User: The target is a probable chorismate pyruvate-lyase from Cycloclasticus: MPQQVVDWLLEPNSLTVRMKNTFDEPFSVNVLGQGLAKPLLADARYLNQRPYRYALIREVQLNINNQPFVFARTTLPRKAAHHLQELTHLGDKPLGEVIFSDPRLKRVGLDLAKIGCHQLNLQTQKMLEGQPHIWARRNAYQLNKHVFLVSEFFLPALFN
The starting antibody Fv is: VH: QVQLVQSGAEVKKPGASVKVSCKASGYTFTDYSIEWVRQAPRQGLEWMGEIRIKNNYRRLNQKFKDRVTMTRDTSTSTVYMELSSLRSEDTAVYYCARGDNDIPILYWGQGTLVTVSS VL: DIVMTQTPLSLSVTPGQPASISCRSSQSLLTSYGYNDLYWYLHKPGQPPQLLIYEASNRASGVPDRFSGSGSGTDFTLKISRVEAEDVGVYYCMQDYGDPDTFGGGTKVEIK

Predicted starting complex, target first:
């Protein structure tokens, strides 16, 4: 695994801040969708959630100069979504700006993987035509009694 | 079939510690939390805390302060609850239980009587 | 902590007659997604507790139709349409809306 990839995958703090510090061009968030949906089976199991029950799913692209550099998926179990209302009303704010300003935040897990592009939303998949796999990380964060997941998928533009 | 089998009854003196085990079977141990609930004589049920097996996250009832410790051993599918600095009011039946994010306490162990007396 | 108050503290019921148990929480248990974080348990003599009702109104698997739960927000009720001998025990409501999880004080049901 290239050192450049390692540095991004192992970022201990806000990925948003790292992107803004690394690139001079404007940072923006493109919200692809937010709503109740069934999470990936592996994510439901991680969260102790019954399979096929709905969670609040938010999918975004983190852009530099309007080009997607990171695809991100936030998975909030319905109890977490109810009690962490600020995370459900982000609009185009980066999640990192909200959660890393909270002193109660703990990262309680980190999983790294090279994954198939089928785990991305369809809109983002079309942008990666021909690329079979990408690097990703899944963060488990805790605020109070609630654990939620933020999966970040590192798109080719990040490394060019 | 989900089963939770607990260690046997214990008699302890005030100031000692007790460690109760809870062995799980019939499901993928790491996919669920284990919760602990106790009942003192002539008292109601009292939630003590939970341990998420996958990531070792613990949520503890502040009533017990730093007297309770929960650990897990994934190689034996066993959770342990240790209560230290025992007092006579800690005499109770201690239950482990399994649930999920929607139903936190669903399957119960048989209970472990802990008696604290001088 | 969310305080759960059950009434009555005990019931003595003639077999075949209905029973009703009230649970009141010190704050609303209703989520913005339309369900309540309220559960009912039965603790029979010599057995561990067992789940009867989840999310205020859903019967757990294997629980007879004579048990029903209702209510929302702060006021909840467990009803037994026809009490049978095997229903003897202590009934508890429980919430996991807040932290810590808390139980009601219990309602003892006996056959007279």
């Amino acid at each position: 695994m290239p050192q450049q990839v390692v540095d991004w995958l192992l970022e201990p703090n806000s990925l948003t801040v790292r992107m803004k510090n690394t690139f001079d061009e404007p940072f923006s968030v493109n919200v692809l969708g937010q709503g109740l949906a069934k999470p990936l089976l592996a994510d439901a199991r991680y969260l102790n959630q019954r399979p096929y029950r709905y969670a609040l799913i938010r999918e975004v692209q983190l852009n530099i100069n309007n080009q997607p550099f990171v695809f991100a998926r936030t998975t909030l179990p319905r109890k977490a979504a109810h009690h962490l209302q600020e995370l459900t009303h982000l609009g185009d704010k980066p999640l990192g700006e909200v959660i890393f300003s909270d002193p109660r935040l703990k990262r309680v897990g980190l999983d790294l993987a090279k994954i198939g592009c089928h785990q991305l939303n369809l809109q983002t998949q079309k942008m990666l035509e021909g690329q079979p796999h990408i690097w990703a990380r899944r963060n488990a964060y805790q605020l109070n009694k609630h654990v939620f997941l933020v999966s970040e998928f590192f798109l080719p533009a990040l490394f060019n | 079939q989900v089963q939770l089998v607990q260690s046997g009854a214990e008699v302890k003196k005030p100031g000692a510690s007790v460690k109760v085990s809870c062995k799980a079977s019939g499901y993928t141990f790491t996919d669920y939390s284990i919760e602990w609930v106790r009942q003192a004589p002539r008292q109601g049920l009292e939630w003590m805390g939970e341990i998420r097996i996958k990531n070792n996250y613990r949520r503890l009832n502040q009533k017990f302060k730093d007297r309770v410790t929960m650990t897990r051993d994934t190689s034996t599918s066993t959770v342990y609850m240790e209560l230290s600095s025992l007092r006579s009011e800690d005499t109770a039946v201690y239950y482990c239980a399994r649930g999920d994010n929607d139903i936190p306490i669903l399957y119960w162990g048989q209970g472990t009587l802990v008696t604290v007396s001088s | 902590d969310i305080v759960m108050t059950q009434t009555p503290l005990s019931l003595s019921v003639t077999p075949g007659q209905p029973a009703s148990i009230s649970c009141r929480s010190s704050q609303s248990l209703l989520t913005s997604y339309g369900y309540n974080d309220l559960y009912w348990y039965l603790h029979k003599p010599g057995q561990p507790p067992q789940l009867l009702i989840y999310e205020a109104s859903n019967r757990a698997s294997g629980v007879p139709d004579r048990f029903s739960g209702s209510g929302s927000g702060t006021d909840f009720t467990l009803k037994i349409s026809r009490v049978e001998a095997e229903d003897v025990g202590v009934y508890y409501c429980m919430q996991d809306y807040g932290d810590p999880d808390t139980f009601g004080g219990g309602t003892k049901v006996e056959i007279k």
Where do they meet?

Model: The structures and binding outcomes here all come from prediction rather than measurement. Numbering is sequential along each chain; binder residues carry VH or VL, and unprefixed residues are the target's.

The site is rich in positive charge. In CDR-H3, VH D100 and VH D102 form salt bridges with R50 and R53, respectively. VL D37 and VL D96 pair with K79, and VL D101 with K145. CDR-L1 lies against the helical stretch around H82, while CDR-H2 meets Y46, Q142 and V147. This design is the reference until a variant outranks it.

User: Is binding preserved in the VH N55P/N101E variant?

Model: No, it's predicted to be reduced. In the reference, VH N55 in CDR-H2 grazes V108, while VH N101 in CDR-H3 rests against N48 and Q49 and shares a backbone hydrogen bond with N48. The variant cannot be placed reliably, so its contacts offer no explanation.

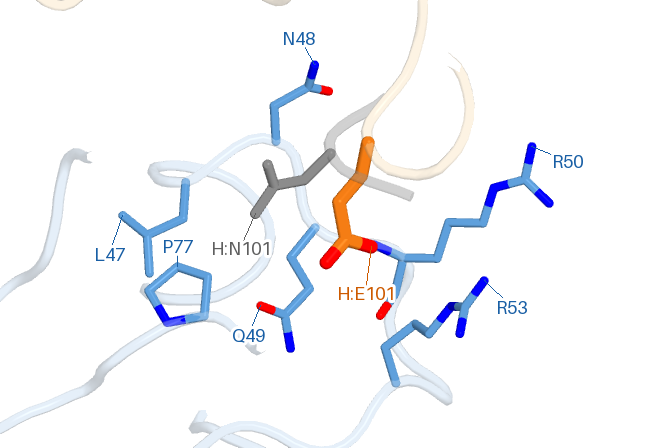
VH N101E near N48, Q49 and R50, with the old side chain gray, the new one orange and target residues blue. Throughout, dashed lines are the polar contacts of just the one model drawn; only those that persist from model to model count as bonds in the text.

User: What would you expect from VH N101Y/VL G98E?

Model: Expect weaker binding, likely. Besides enlarging the residue beside N48, this replaces a CDR-L3 glycine whose backbone hydrogen-bonds to K145. Either larger side chain might disturb its loop, but there is no dependable model of the complex to tell.

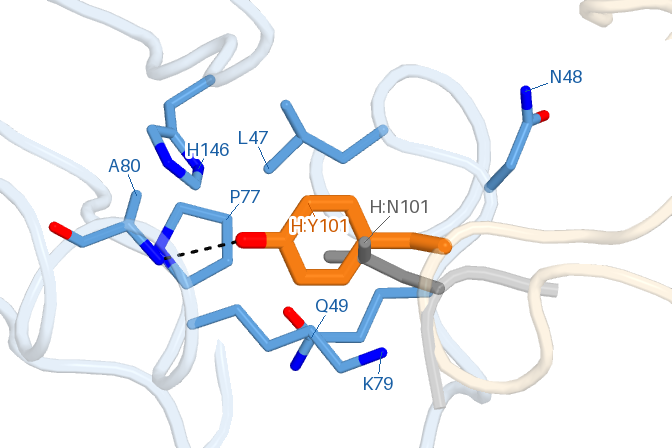
VH N101Y near N48, P77 and K79.

User: Would VL Y33F/D99P outcompete the reference?

Model: No, it is predicted to lose by a wide margin. VL Y33 in CDR-L1 lies against L36, A81 and H82, whereas VL D99 in CDR-L3 has no consistent target contact. Phenylalanine removes a hydroxyl and proline restricts the backbone, but the variant's placement is uncertain and the two effects cannot be separated.

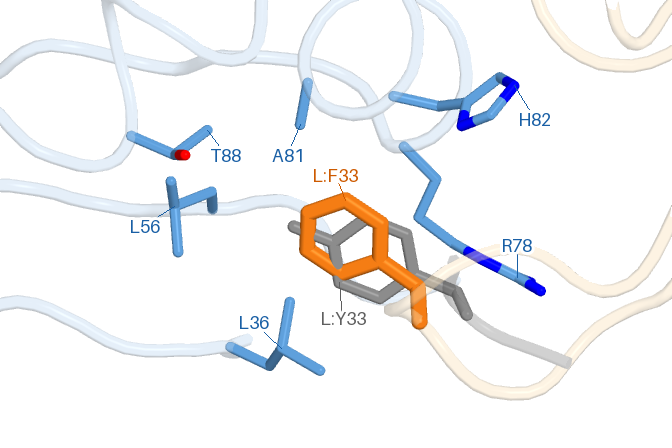
VL Y33F near L36, A81 and H82.

User: Is the Fv a worse binder after VH N101E alone?

Model: Yes, it is modelled to bind worse, with no trustworthy bound arrangement. The original hydrogen bond to N48 uses the backbone, which glutamate could also supply, so that contact does not explain the drop.

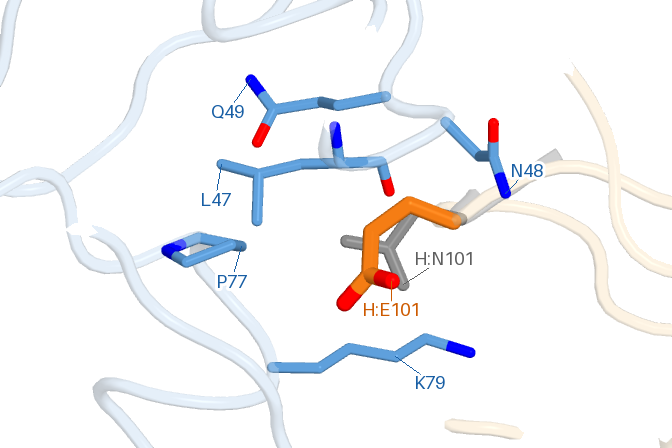
VH N101E near N48, Q49 and P77.

User: Does VH N101E/VL Y33F strengthen binding?

Model: No, predicted binding gets much weaker. The drop exceeds that of VH N101E alone, suggesting that the VL Y33 hydroxyl matters in this background. Why is unclear: the tyrosine shows only packing against L36, A81 and H82, and the variant has no reliable placement.

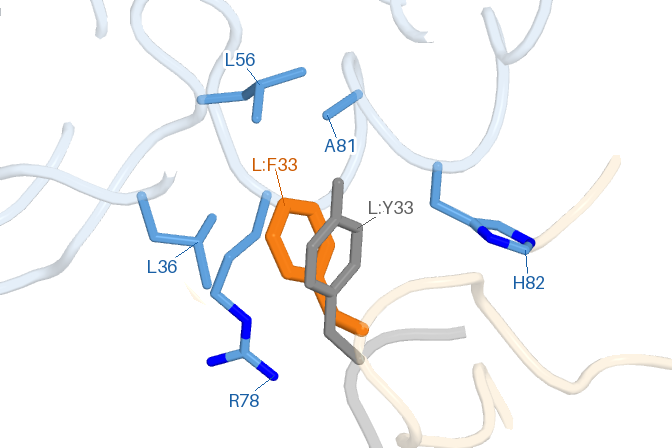
VL Y33F near L36, R78 and H82.

User: Would VH D100L/D102Y be a stronger or a weaker candidate?

Model: Far weaker, the prediction suggests. These CDR-H3 aspartates pair with R50 and R53, and neither leucine nor tyrosine can form a salt bridge. Removing both charges plausibly costs attraction, though no clear bound structure emerges to confirm it.

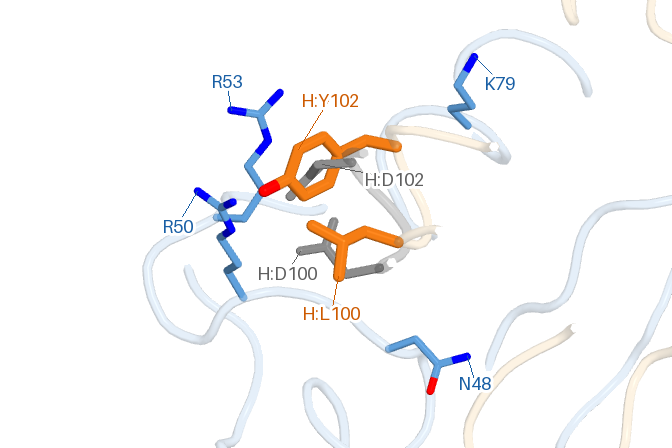
VH D100L/D102Y near N48, R50 and R53.

User: Is binding preserved in the VH L106E variant?

Model: Preserved and greatly improved, by prediction. The CDR-H3 leucine only brushes R50, whereas glutamate forms a salt bridge with it. VH D100 also gains packing against N48, and VL D96 a salt bridge to K145. The added charge pairing seems to outweigh a new, unfavorable approach of VH R98 to R50. This variant becomes the reference.

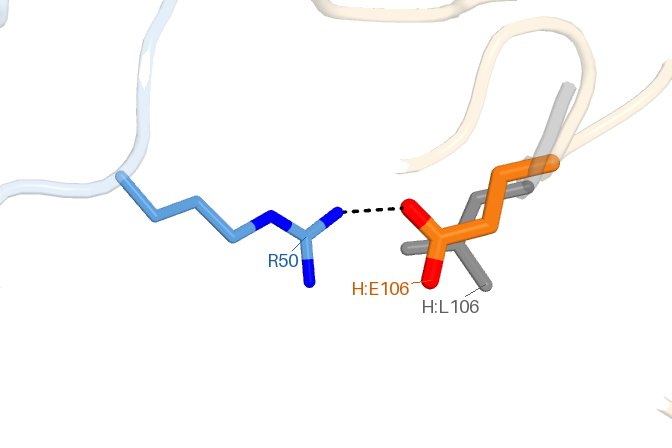
VH L106E near R50.

User: What would you expect if VH D31Q were applied?

Model: Expect roughly unchanged binding. This CDR-H1 position leans on R45 with either aspartate or glutamine, so its charge appears to matter little here. The substitution is not kept.

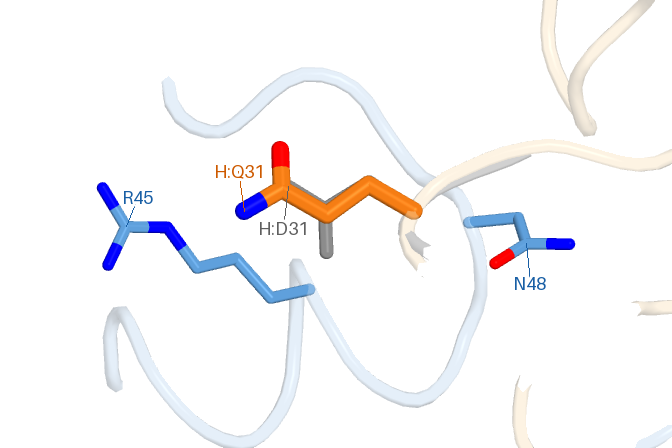
VH D31Q near R45 and N48.

User: Would VH R52Q/VL D96Y outcompete the reference?

Model: No, on the prediction it would plausibly lose. In CDR-H2, VH Q52 trades packing against V147 for hydrogen bonds to Q142 and the K145 backbone. In CDR-L3, VL Y96 touches K79 but gives up the aspartate's salt bridges to K79 and K145. VL G98 and VL D101 also lose their bonds to K145. The new contacts probably cannot repay the lost charge pairing.

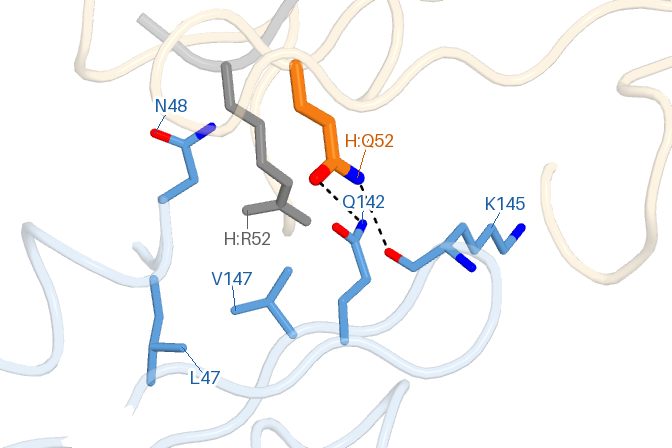
VH R52Q near Q142, K145 and V147.

User: Is the Fv a worse binder after VH I103V?

Model: No, it is computed to bind about the same. Valine is one carbon smaller but still rests against R50 from CDR-H3, so either branched side chain seems adequate. The reference keeps isoleucine.

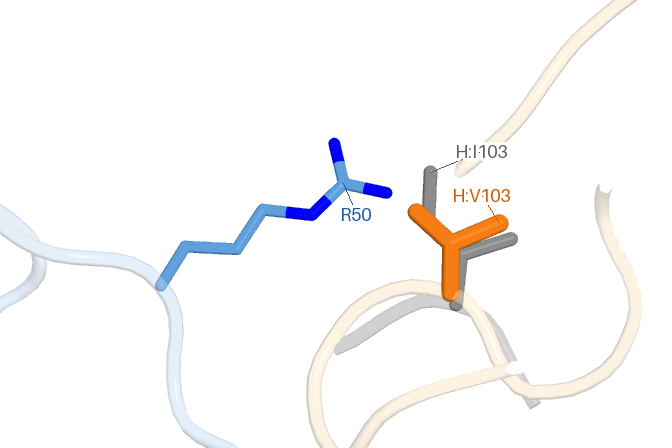
VH I103V near R50.

User: Does VH R52W/D102V strengthen binding?

Model: No, modelled binding gets much weaker. A bulky ring replaces the arginine lying against V147, and valine removes the charge that pairs with R53. Crowding, lost attraction or both could be responsible; the complex is too uncertain to say.

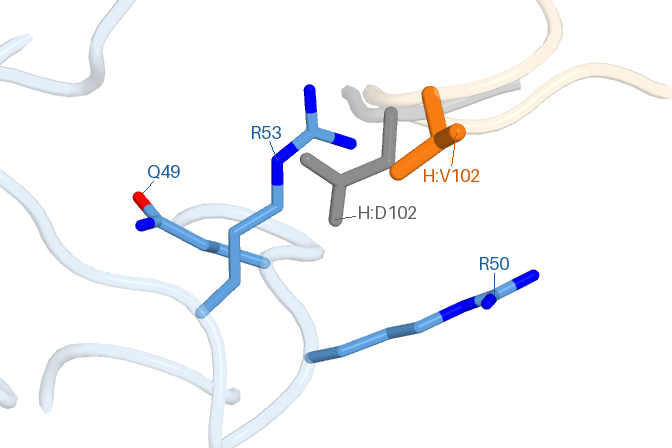
VH D102V near Q49, R50 and R53.

User: Would VH P104E/VL T31V be a stronger or a weaker candidate?

Model: Weaker, it seems from the model. VH P104 in CDR-H3 skims K79, and glutamate there finds no lasting partner. In CDR-L1, VL V31 keeps the threonine's contact with H82. However, VL S32 loses its hydrogen bond to Q85 as it settles against H82, and VL Y33 loses its packing against A81 and H82. That suggests a shifted CDR-L1, which either substitution might cause.

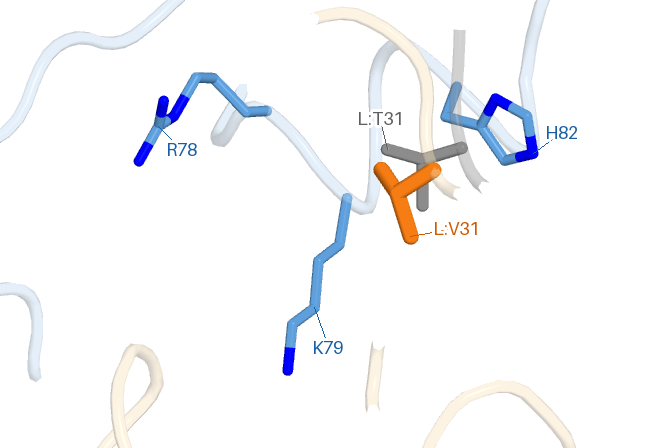
VL T31V near R78, K79 and H82.

User: Is binding preserved in VH N101Y/VL Y39D?

Model: No, it's predicted to be sharply reduced. VH Y101 keeps the backbone bonds to N48 and K79, adds packing against both and P77, and hydrogen-bonds to H146 and the A80 backbone. But CDR-L1 loses the VL Y39 hydrogen bond to K79, the shorter aspartate apparently falling out of reach, and VL D96 loses its salt bridge to K145. Extra contacts at one position do not guarantee a better interface.

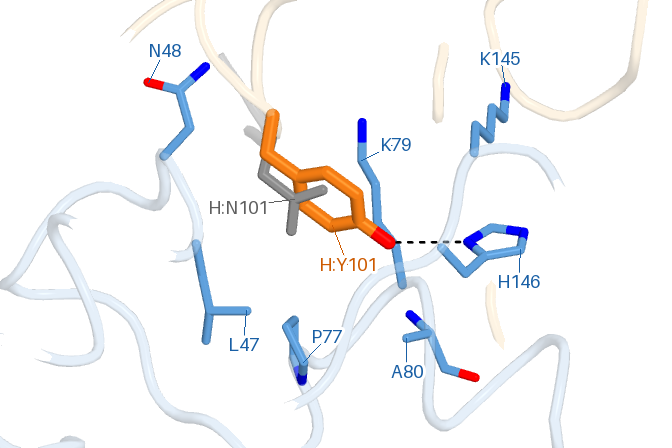
VH N101Y near N48, P77, A80 and H146.

User: What would you expect from VH D31Y/D102V?

Model: Expect little change in binding. VH Y31 still lies against R45 and adds a backbone hydrogen bond to N48. VH V102 keeps packing against R50 and R53, but loses the R53 salt bridge and the hydrogen bond to the R50 backbone. Either those bonds are dispensable here or the tyrosine compensates. Neither substitution is carried forward.

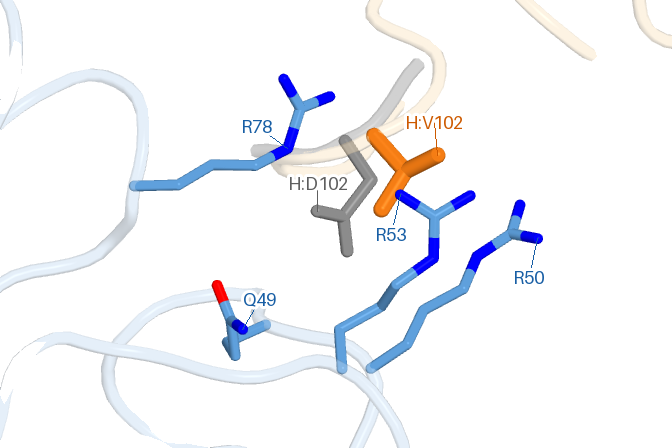
VH D102V near R50, R53 and R78.

User: Would VH K54R/N101E outcompete the reference?

Model: Yes, the prediction suggests it would. In CDR-H2, VH R54 lies against Y46 as lysine does. VH E101 retains the backbone bonds to N48 and K79 and adds packing against Q49 and P77, although VH D100 loses its packing against R50.

VH N101E alone ranks worse in the starting design, so its effect may depend on VH R54 or VH E106, or the arginine may supply the gain. No variant separates these possibilities. Both substitutions join the reference.

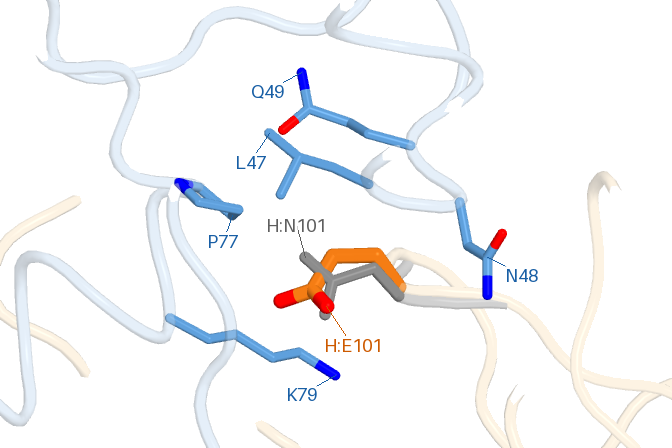
VH N101E near N48, Q49, P77 and K79.

User: Is the Fv a worse binder after VH N55L/VL Y35F?

Model: No, it is predicted to bind better. VH L55 exchanges the asparagine's contact with V108 for packing against Y46 and A140, surfaces that suit a nonpolar side chain. In CDR-L1, VL F35 stays against R78 and K79 but loses the hydrogen bond to the K79 backbone. Elsewhere, VH D31 gains a salt bridge to R45 and a backbone bond to N48. Better hydrophobic packing is a plausible reason, though neither substitution is isolated. Both are kept.

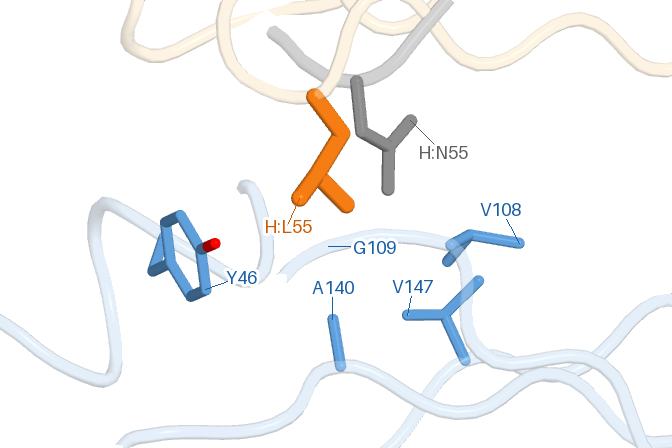
VH N55L near Y46, V108 and A140.

User: Which design ranks best overall?

Model: The one carrying VH K54R/N55L/N101E/L106E and VL Y35F. Its predicted binding is far better than the starting design's, and its interface is modelled with confidence.
Its sequence is: VH: QVQLVQSGAEVKKPGASVKVSCKASGYTFTDYSIEWVRQAPRQGLEWMGEIRIRLNYRRLNQKFKDRVTMTRDTSTSTVYMELSSLRSEDTAVYYCARGDEDIPIEYWGQGTLVTVSS VL: DIVMTQTPLSLSVTPGQPASISCRSSQSLLTSYGFNDLYWYLHKPGQPPQLLIYEASNRASGVPDRFSGSGSGTDFTLKISRVEAEDVGVYYCMQDYGDPDTFGGGTKVEIK

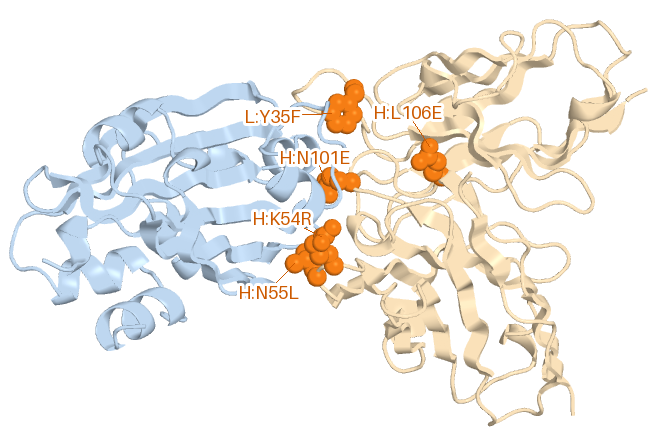
The whole final complex, with the target pale blue, the binder pale orange and side chains that differ from the start as orange spheres.

User: What does this target want from a binder?

Model: The predictions favor acidic side chains placed within reach of its arginines and lysines. The clearest case is VH E106 against R50, alongside VH D100. VH D102 and VL E55 pair with R53, VL D37 and VL D96 with K79, and VL D96 and VL D101 with K145.

Around those charges, they favor aromatic residues along the stretch from R78 to H83: tyrosine at VL 33, VL 39 and VL 97, and a ring at VL 35, where phenylalanine can serve. VH R54 and VH L55 cover Y46, and VH E101 holds N48 through its backbone, though each of these gains comes as part of a pair. VH 31 tolerates glutamine, and VH 103 valine.

The predictions disfavor removing the charges of VH D100 and VH D102 together, and variants that replace VH R52, VL Y33, VL Y39 or VL D96 all rank lower, although each also carries another substitution. Nor do they reward adding acid indiscriminately: VH E104 and VL D39 find no steady partner, even at a site this basic.